# Mutating a nanobody against a staphylococcal SGNH/GDSL hydrolase

The surface that the nanobody covers on this Staphylococcus protein, a member of the SGNH/GDSL hydrolase family, is assembled from parts of two helices and the neighbouring loops. It mixes charged and polar groups with aromatic and aliphatic side chains. All structures and binding effects described here are computed, and experiments might show something different.

Target sequence: MKKNYYDLLICQLSTNDSRFKKALGEISLDYDLENFNIETTIGAMEYIISYAKNTWNTPVLFYTCIRKSDPYYEHLINVLYKLKDKWDIEILDVWNNPEANELKKYDNTLFADDAHPTLKGYRYVYFPLFKEKIKCIFS

Starting nanobody: QVQLQESGGGLVQAGGSLRLSCAASGSTFNGYPYGWYRQAPGKQRELVAVINKKYKNYADSVKGRFTISRDNAKNTVYLQMDSLRPEDTAVYYCNAKPIKAPRLQYWGQGTQVTVSS

The two are predicted to dock like this:
Amino acid sequence: MKKNYYDLLICQLSTNDSRFKKALGEISLDYDLENFNIETTIGAMEYIISYAKNTWNTPVLFYTCIRKSDPYYEHLINVLYKLKDKWDIEILDVWNNPEANELKKYDNTLFADDAHPTLKGYRYVYFPLFKEKIKCIFS
Amino acid sequence: QVQLQESGGGLVQAGGSLRLSCAASGSTFNGYPYGWYRQAPGKQRELVAVINKKYKNYADSVKGRFTISRDNAKNTVYLQMDSLRPEDTAVYYCNAKPIKAPRLQYWGQGTQVTVSS
């Protein structure tokens, strides 16, 4: 009988905390679940990672999204790569994907605005990237 | 279970250097983050540095002066301590902390570092 409750936890890297003025925080020195400051964006990310690994023994995948240039989001992506080094999480970095950005630049039917894909955007930009990443995680 | 043994402590003048070693033995050396803690007389034990694979982090009080490293072939974690100050005087402890169970920790016996002015 399997001990895992879930095969993969998928989290979107979001900027909503900035719009609600939540403090960014810092990567904790510790790995202890009780020491992460969940009042901060980074502390909450570490809590989620630690909880998934400690409670479910579940891999965690964070994905980034194509959106307009945003230094705050770029900083969060840099933090995410440091968390990959600390926790061995998986990252699907759509923000920095050259093919995805080329498609957005030259096909205006893929996105409804700076950030929101249409049905075609999901089908032709995001779905192929997720399919390949999930295959790599479980191969 | 992991067993930890620190060495390399001693007496050094301010501005000097020491390298601490933490030899690990047991069934699973490579599966854990390792850390160095220190405890000065009358103070609480504090985290100084942590390492997991290539990831390293340091307390603000030692950044730029201390360097943590590991040698997986020797099952050993090091703390290189440069530009030592009298306030670095403490017993230094090696710690191993499984990612899956961070409340479960393994500790060495400690090594004394004394920095004279």
């Amino acid at each position: 009988m399997k001990k895992n409750y879930y095969d993969l936890l998928i989290c979107q890297l979001s900027t909503n905390d900035s719009r609600f003025k939540k403090a960014l925080g810092e990567i904790s020195l510790d790995y202890d679940l009780e020491n992460f400051n969940i009042e901060t964006t980074i502390g909450a990310m570490e809590y989620i990672i630690s909880y998934a690994k400690n409670t479910w023994n579940t891999p965690v995948l964070f994905y980034t999204c194509i959106r307009k240039s945003d230094p705050y989001y770029e900083h969060l992506i840099n933090v995410l790569y440091k968390l990959k080094d600390k926790w061995d999480i998986e990252i699907l970095d759509v923000w920095n994907n050259p093919e995805a950005n080329e498609l957005k630049k030259y096909d205006n039917t893929l996105f409804a605005d700076d950030a929101h894909p249409t049905l075609k955007g999901y089908r032709y930009v995001y779905f192929p990237l997720f399919k390949e990443k999930i295959k790599c995680i479980f191969s | 279970q992991v067993q930890l043994q620190e060495s390399g402590g001693g007496l050094v003048q301010a501005g000097g250097s020491l390298r601490l070693s933490c030899a690990a033995s047991g069934s699973t050396f490579n599966g854990y983050p390792y850390g160095w803690y220190r405890q000065a007389p009358g103070k609480q034990r504090e985290l100084v540095a942590v390492i997991n694979k290539k990831y390293k982090n340091y307390a603000d009080s030692v950044k730029g002066r201390f360097t943590i490293s590991r040698d997986n072939a020797k099952n050993t974690v090091y703390l290189q301590m440069d530009s030592l100050r009298p306030e670095d005087t403490a017993v230094y402890y090696c710690n191993a902390k499984p990612i899956k169970a961070p409340r479960l920790q393994y500790w060495g016996q400690g090594t004394q570092v004394t920095v004279s002015s």

On the target, the helices contribute Lys53, Asn54, Lys82, Asp85, Lys86 and Trp87, and the loops contribute Ile27 through Asp32, Asn57 and Asp88. Numbering is sequential along each chain and follows no antibody scheme. Every mutation is in the nanobody, and each variant is built on and compared with the current lead, the best design up to that point. Initially this is the starting nanobody, whose placement on the target is uncertain.

## The CDR2 and CDR3 loops

The first variant combines Asn52 to Asp with Ala59 to Lys, both in CDR2, and is predicted to weaken binding. It introduces two opposite charges at neutral positions. Neither design docks reliably, and the effects of the two mutations cannot be separated.

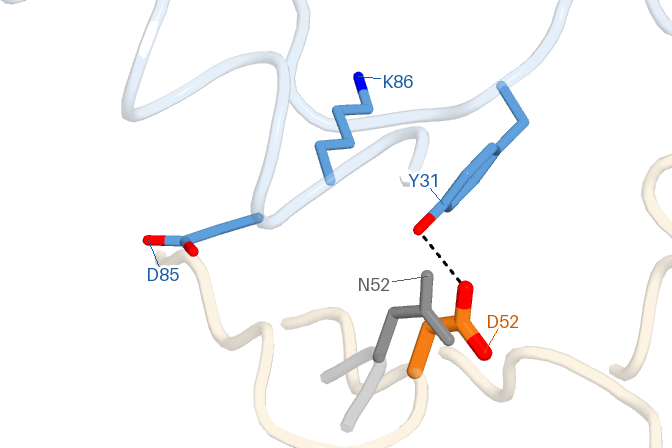
Asn52 to Asp with target Tyr31, Asp85 and Lys86; in all close-ups the old side chain is gray, the new one orange and the target's residues blue. Throughout, dashed lines are the polar contacts of just the one model drawn; a bond that most other predictions lack is treated as absent in the text.

For Tyr55 to Met in CDR2 together with Ile99 to Val in CDR3, the predicted effect is negative. An aromatic ring becomes a flexible chain and a branched side chain loses a carbon, but without a dependable pose neither change can be tied to a contact.

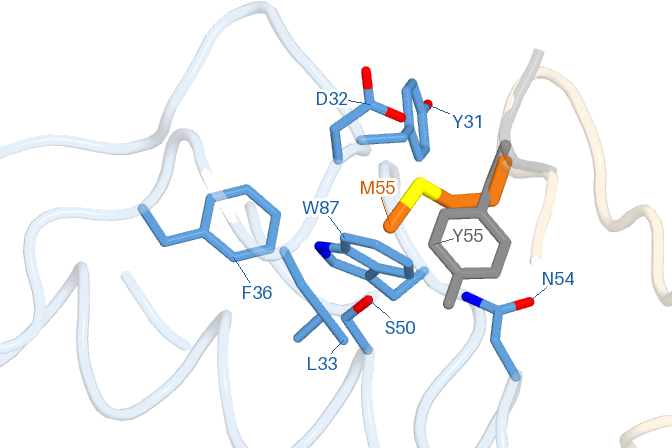
Tyr55 to Met, with the old binder laid onto the new pose, among target residues including Tyr31, Phe36 and Trp87.

Tyr55 to Glu, made alone, is predicted to weaken binding. A carboxylate is costlier to bury than a tyrosine ring, which could matter here, although the placement is too uncertain to tell.

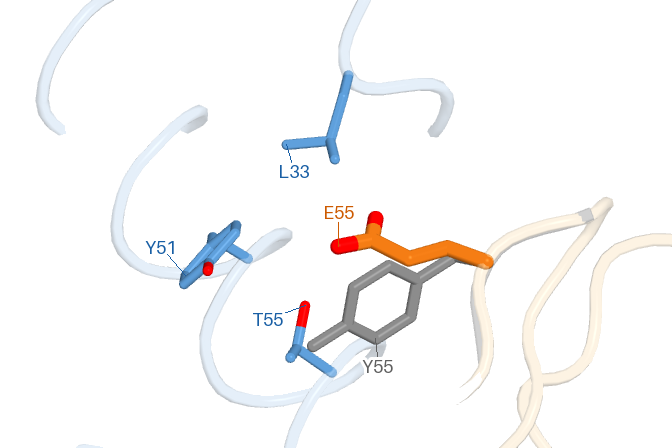
Tyr55 to Glu, with the old binder laid onto the new pose, beside target Leu33, Tyr51 and Thr55.

Pairing Tyr55 to Met with Pro102 to Tyr in CDR3 has a negative predicted effect, and the pose stays unresolved. Every variant so far that lacks Tyr55 fares worse, which suggests a useful role for it, though only the glutamate tests that position alone.

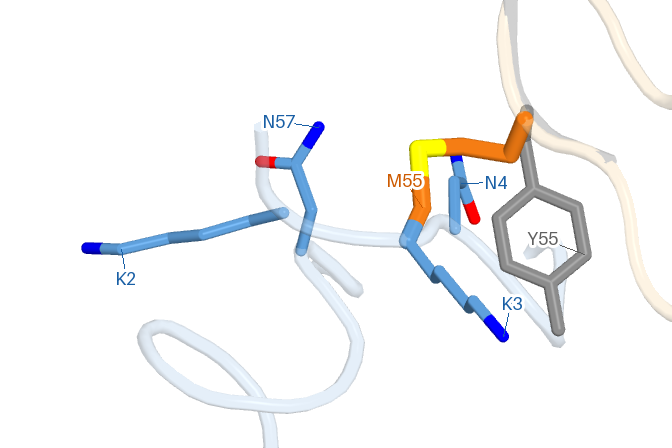
Tyr55 to Met in the variant with Pro102 to Tyr, the old binder laid onto the new pose, beside target Lys2, Lys3, Asn4 and Asn57.

Val50 to Ile in CDR2 is predicted to weaken binding. The mutation adds just one carbon and keeps the hydrophobic character, and there are no trustworthy contacts to explain the loss.

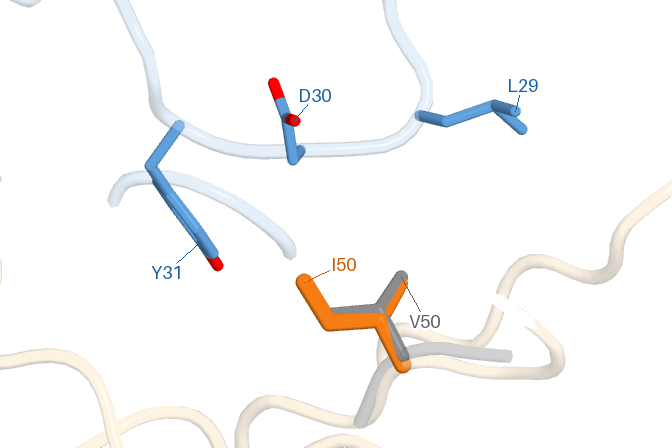
Val50 to Ile with target Leu29, Asp30 and Tyr31.

With Arg103 to Trp in CDR3, the predicted effect is negative. Exchanging a positive charge for a bulky ring leaves the nanobody without a settled position on the target, so the cause is unclear.

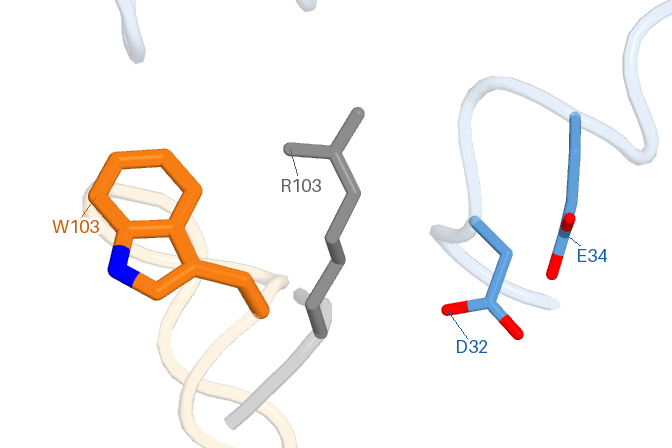
Arg103 to Trp with target Asp32 and Glu34.

Ile99 to Thr in CDR3 leaves predicted binding essentially unchanged. Threonine retains the branching of isoleucine while being smaller and more polar. The pose remains uncertain, and the starting nanobody is still the current lead.

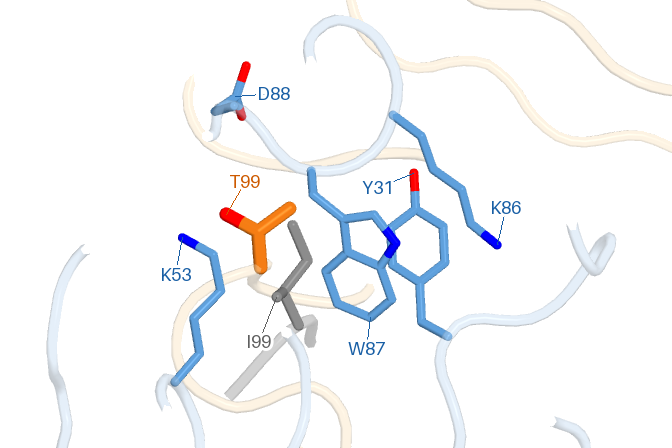
Ile99 to Thr with target Tyr31, Lys53, Lys86, Trp87 and Asp88.

Ala101 to Arg in CDR3 is predicted to strengthen binding. The nanobody now takes up a credible pose, in which the arginine just grazes target Asn54. A long polar side chain suits a polar, exposed surface, but so light a contact hardly explains the gain. Arg101 is carried forward in the new current lead.

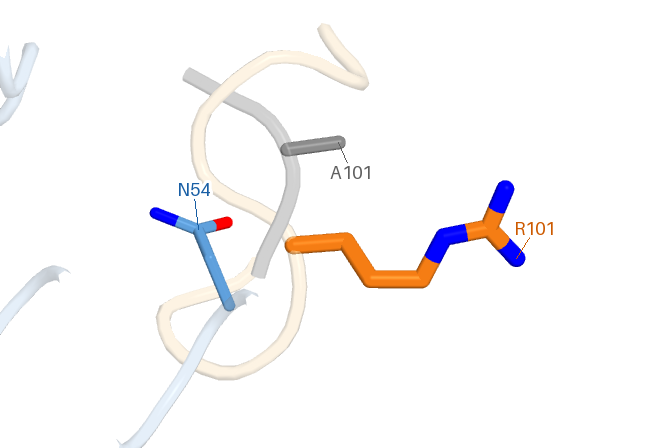
Ala101 to Arg with target Asn54.

## The target loop around Leu29 and Tyr31

Nanobody Asn57 to Leu, in CDR2, is predicted to weaken binding greatly. The asparagine rests against target Leu29, and with leucine the pose is no longer reliable. Although a second leucine might seem a natural partner, this position apparently depends on the shape or polarity of the amide.

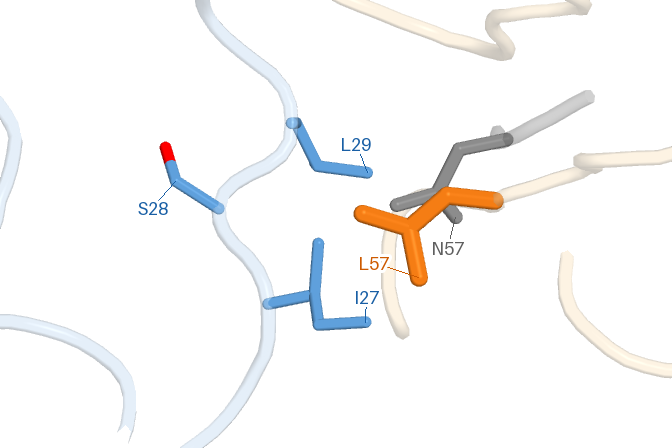
Nanobody Asn57 to Leu with target Ile27, Ser28 and Leu29.

For Pro33 to Asp in CDR1, the predicted effect is strongly negative. The proline lies against target Tyr31, whereas the aspartate variant cannot be placed with confidence. A plausible reason is that a charged group would have to shed water to sit against the aromatic ring.

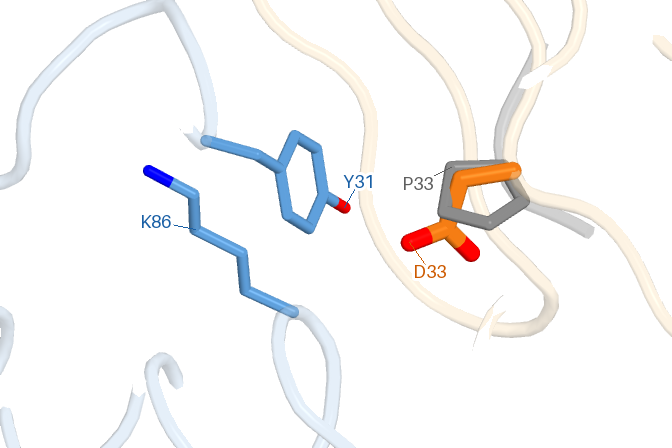
Pro33 to Asp, with the variant laid onto the earlier design's pose, beside target Tyr31 and Lys86.

Pro33 to Val in CDR1, combined with Arg103 to Ile in CDR3, is predicted to strengthen binding greatly. Valine preserves the nonpolar contact with target Tyr31. Where Arg103 only brushed target Leu33 and Asn54, Ile103 settles against Asn54 and hydrogen-bonds to it through its own backbone.

The rest of the interface adjusts as well. Nanobody Tyr55 gains a hydrogen bond to the backbone of target Ser28, while the Ile99 backbone bonds to target Lys53 and Pro102 leans on that same lysine. Nanobody Lys53 loses its salt bridge with target Asp88, and nanobody Lys97 leaves target Tyr31. A closer fit of CDR3 along the helix may underlie the gain, but neither mutation can be credited alone. Both pass into the current lead.

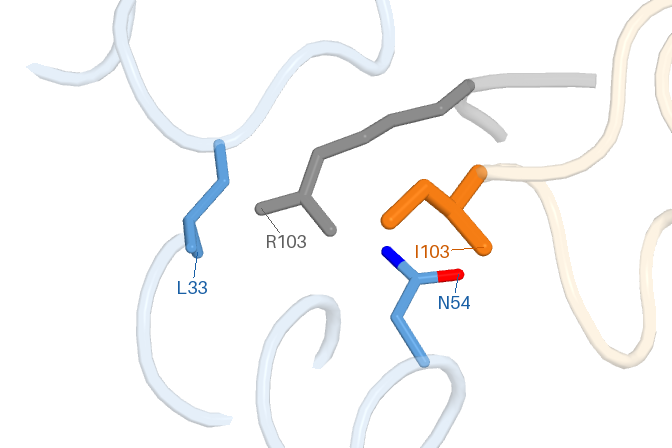
Arg103 to Ile with target Leu33 and Asn54.

## The target helices around Asn54 and Lys86

Asn52 to Leu in CDR2 has a large negative predicted effect. The asparagine hydrogen-bonds to target Tyr31 and to the backbone of target Asp85 and Lys86, linking the loop and a helix. Leucine is similar in size but cannot make these side-chain bonds, which probably explains why the pose becomes uncertain. The earlier aspartate would lack the amide's donor group too, though it came with a second mutation.

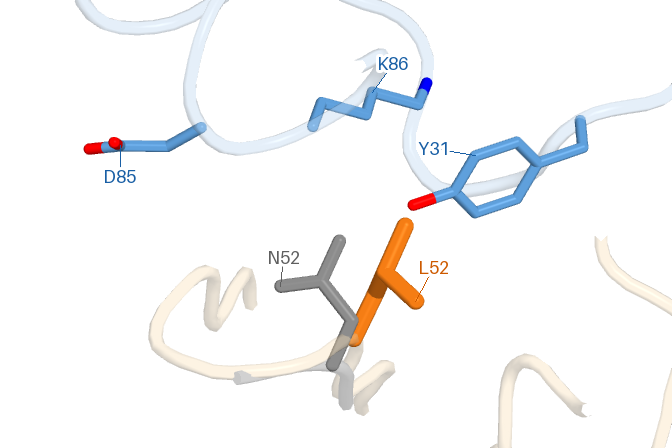
Asn52 to Leu with target Tyr31, Asp85 and Lys86.

Pro102 to Thr in CDR3 makes little difference to predicted binding. Proline touches target Tyr31, Lys53 and Asn54. Threonine keeps Tyr31, reaches Trp87 and hydrogen-bonds to Asn54 through both backbone and side chain, but the bond from nanobody Ile99 to target Lys53 disappears. Gains and losses seem to cancel, and the current lead keeps its proline.

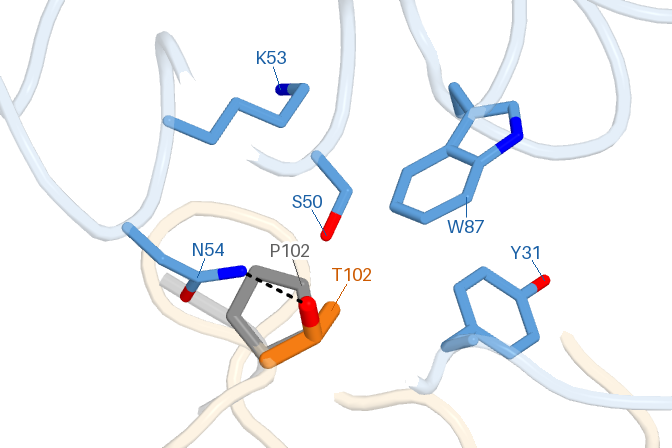
Pro102 to Thr with target Tyr31, Ser50, Lys53, Asn54 and Trp87.

Together, Tyr55 to Leu in CDR2 and Pro102 to Arg in CDR3 are predicted to weaken binding sharply. In the current lead, Tyr55 lies along target Asp85 and Lys86 while bonding to the Ser28 backbone, and Pro102 nestles among target Tyr31, Lys53 and Asn54. The variant has no dependable pose. Leucine lacks the ring and hydroxyl, and arginine brings bulk and positive charge close to a target lysine, so either could be responsible.

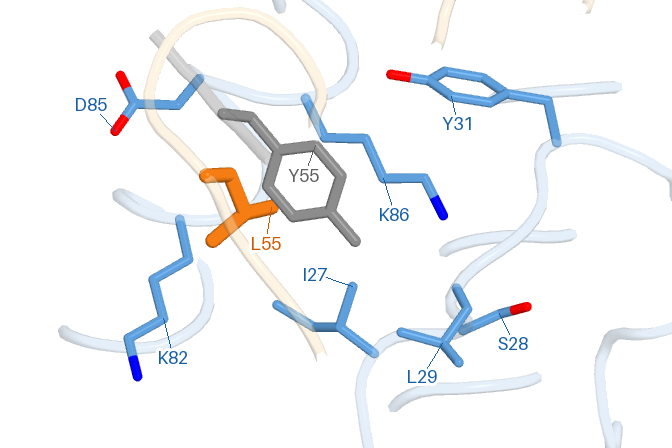
Tyr55 to Leu with target residues including Ser28, Tyr31, Asp85 and Lys86.

For nanobody Lys54 to Ser, in CDR2, the predicted effect is positive. The lysine touches target Asp85, whereas the serine makes no lasting contact with the target. The new contacts appear around target Asp88, which gains a hydrogen bond from nanobody Asn52, a restored salt bridge with nanobody Lys53 and a contact with Ile99. Nanobody Tyr55 gives up its bond to target Ser28. The shorter side chain may let CDR2 shift toward Asp88, and Ser54 is retained.

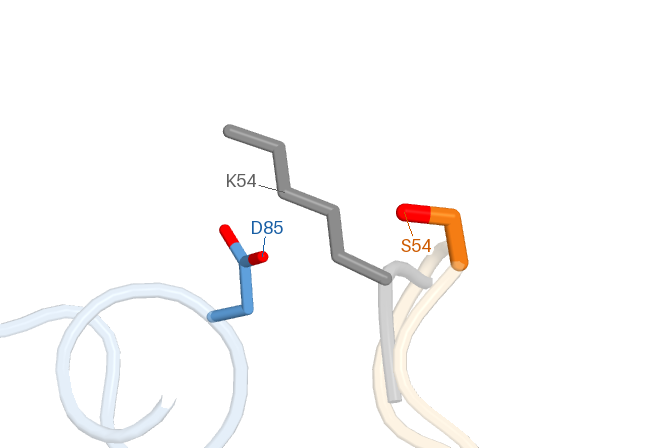
Nanobody Lys54 to Ser with target Asp85.

## The assembled interface

The best design overall carries Pro33 to Val, Lys54 to Ser, Ala101 to Arg and Arg103 to Ile. It has a confidently modelled interface and is predicted to bind far more strongly than the starting nanobody.

Final nanobody: QVQLQESGGGLVQAGGSLRLSCAASGSTFNGYVYGWYRQAPGKQRELVAVINKSYKNYADSVKGRFTISRDNAKNTVYLQMDSLRPEDTAVYYCNAKPIKRPILQYWGQGTQVTVSS

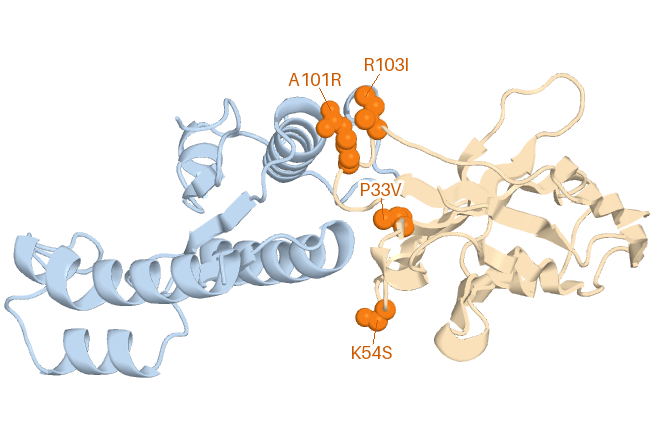
The whole final complex, with the target pale blue, the nanobody pale orange and the side chains that differ from the start as orange spheres.

## What the target wants from a binder

Along the target loop, the predictions favor compact, uncharged side chains. Nanobody Val33 and Val50 meet target Tyr31, framework Leu47 covers target Leu29 and Asp30, and nanobody Asn57 adjoins Leu29.

Around target Asp85, Lys86 and Asp88, they favor well-placed polar groups: an amide at nanobody position 52 to bond with the exposed backbone and Asp88, and a lysine at 53 to pair with that aspartate. Position 55 does best as tyrosine, lying over Asp85 and Lys86, while 54 is better as a small serine even without a contact of its own.

At target Lys53 and Asn54, the favored arrangement relies on hydrogen bonds involving backbone atoms, made by nanobody Ile99, Arg101 and Ile103. Ile99 also rests on target Trp87 and Asp88, and position 102 accepts a small residue, either proline or threonine.

The predictions argue most strongly against aspartate at nanobody position 33, leucine in place of Asn52 or Asn57, and the pairing of Leu55 with Arg102. Glutamate at 55, isoleucine at 50 and tryptophan at 103 are also disfavored, although that evidence comes only from designs whose poses are uncertain.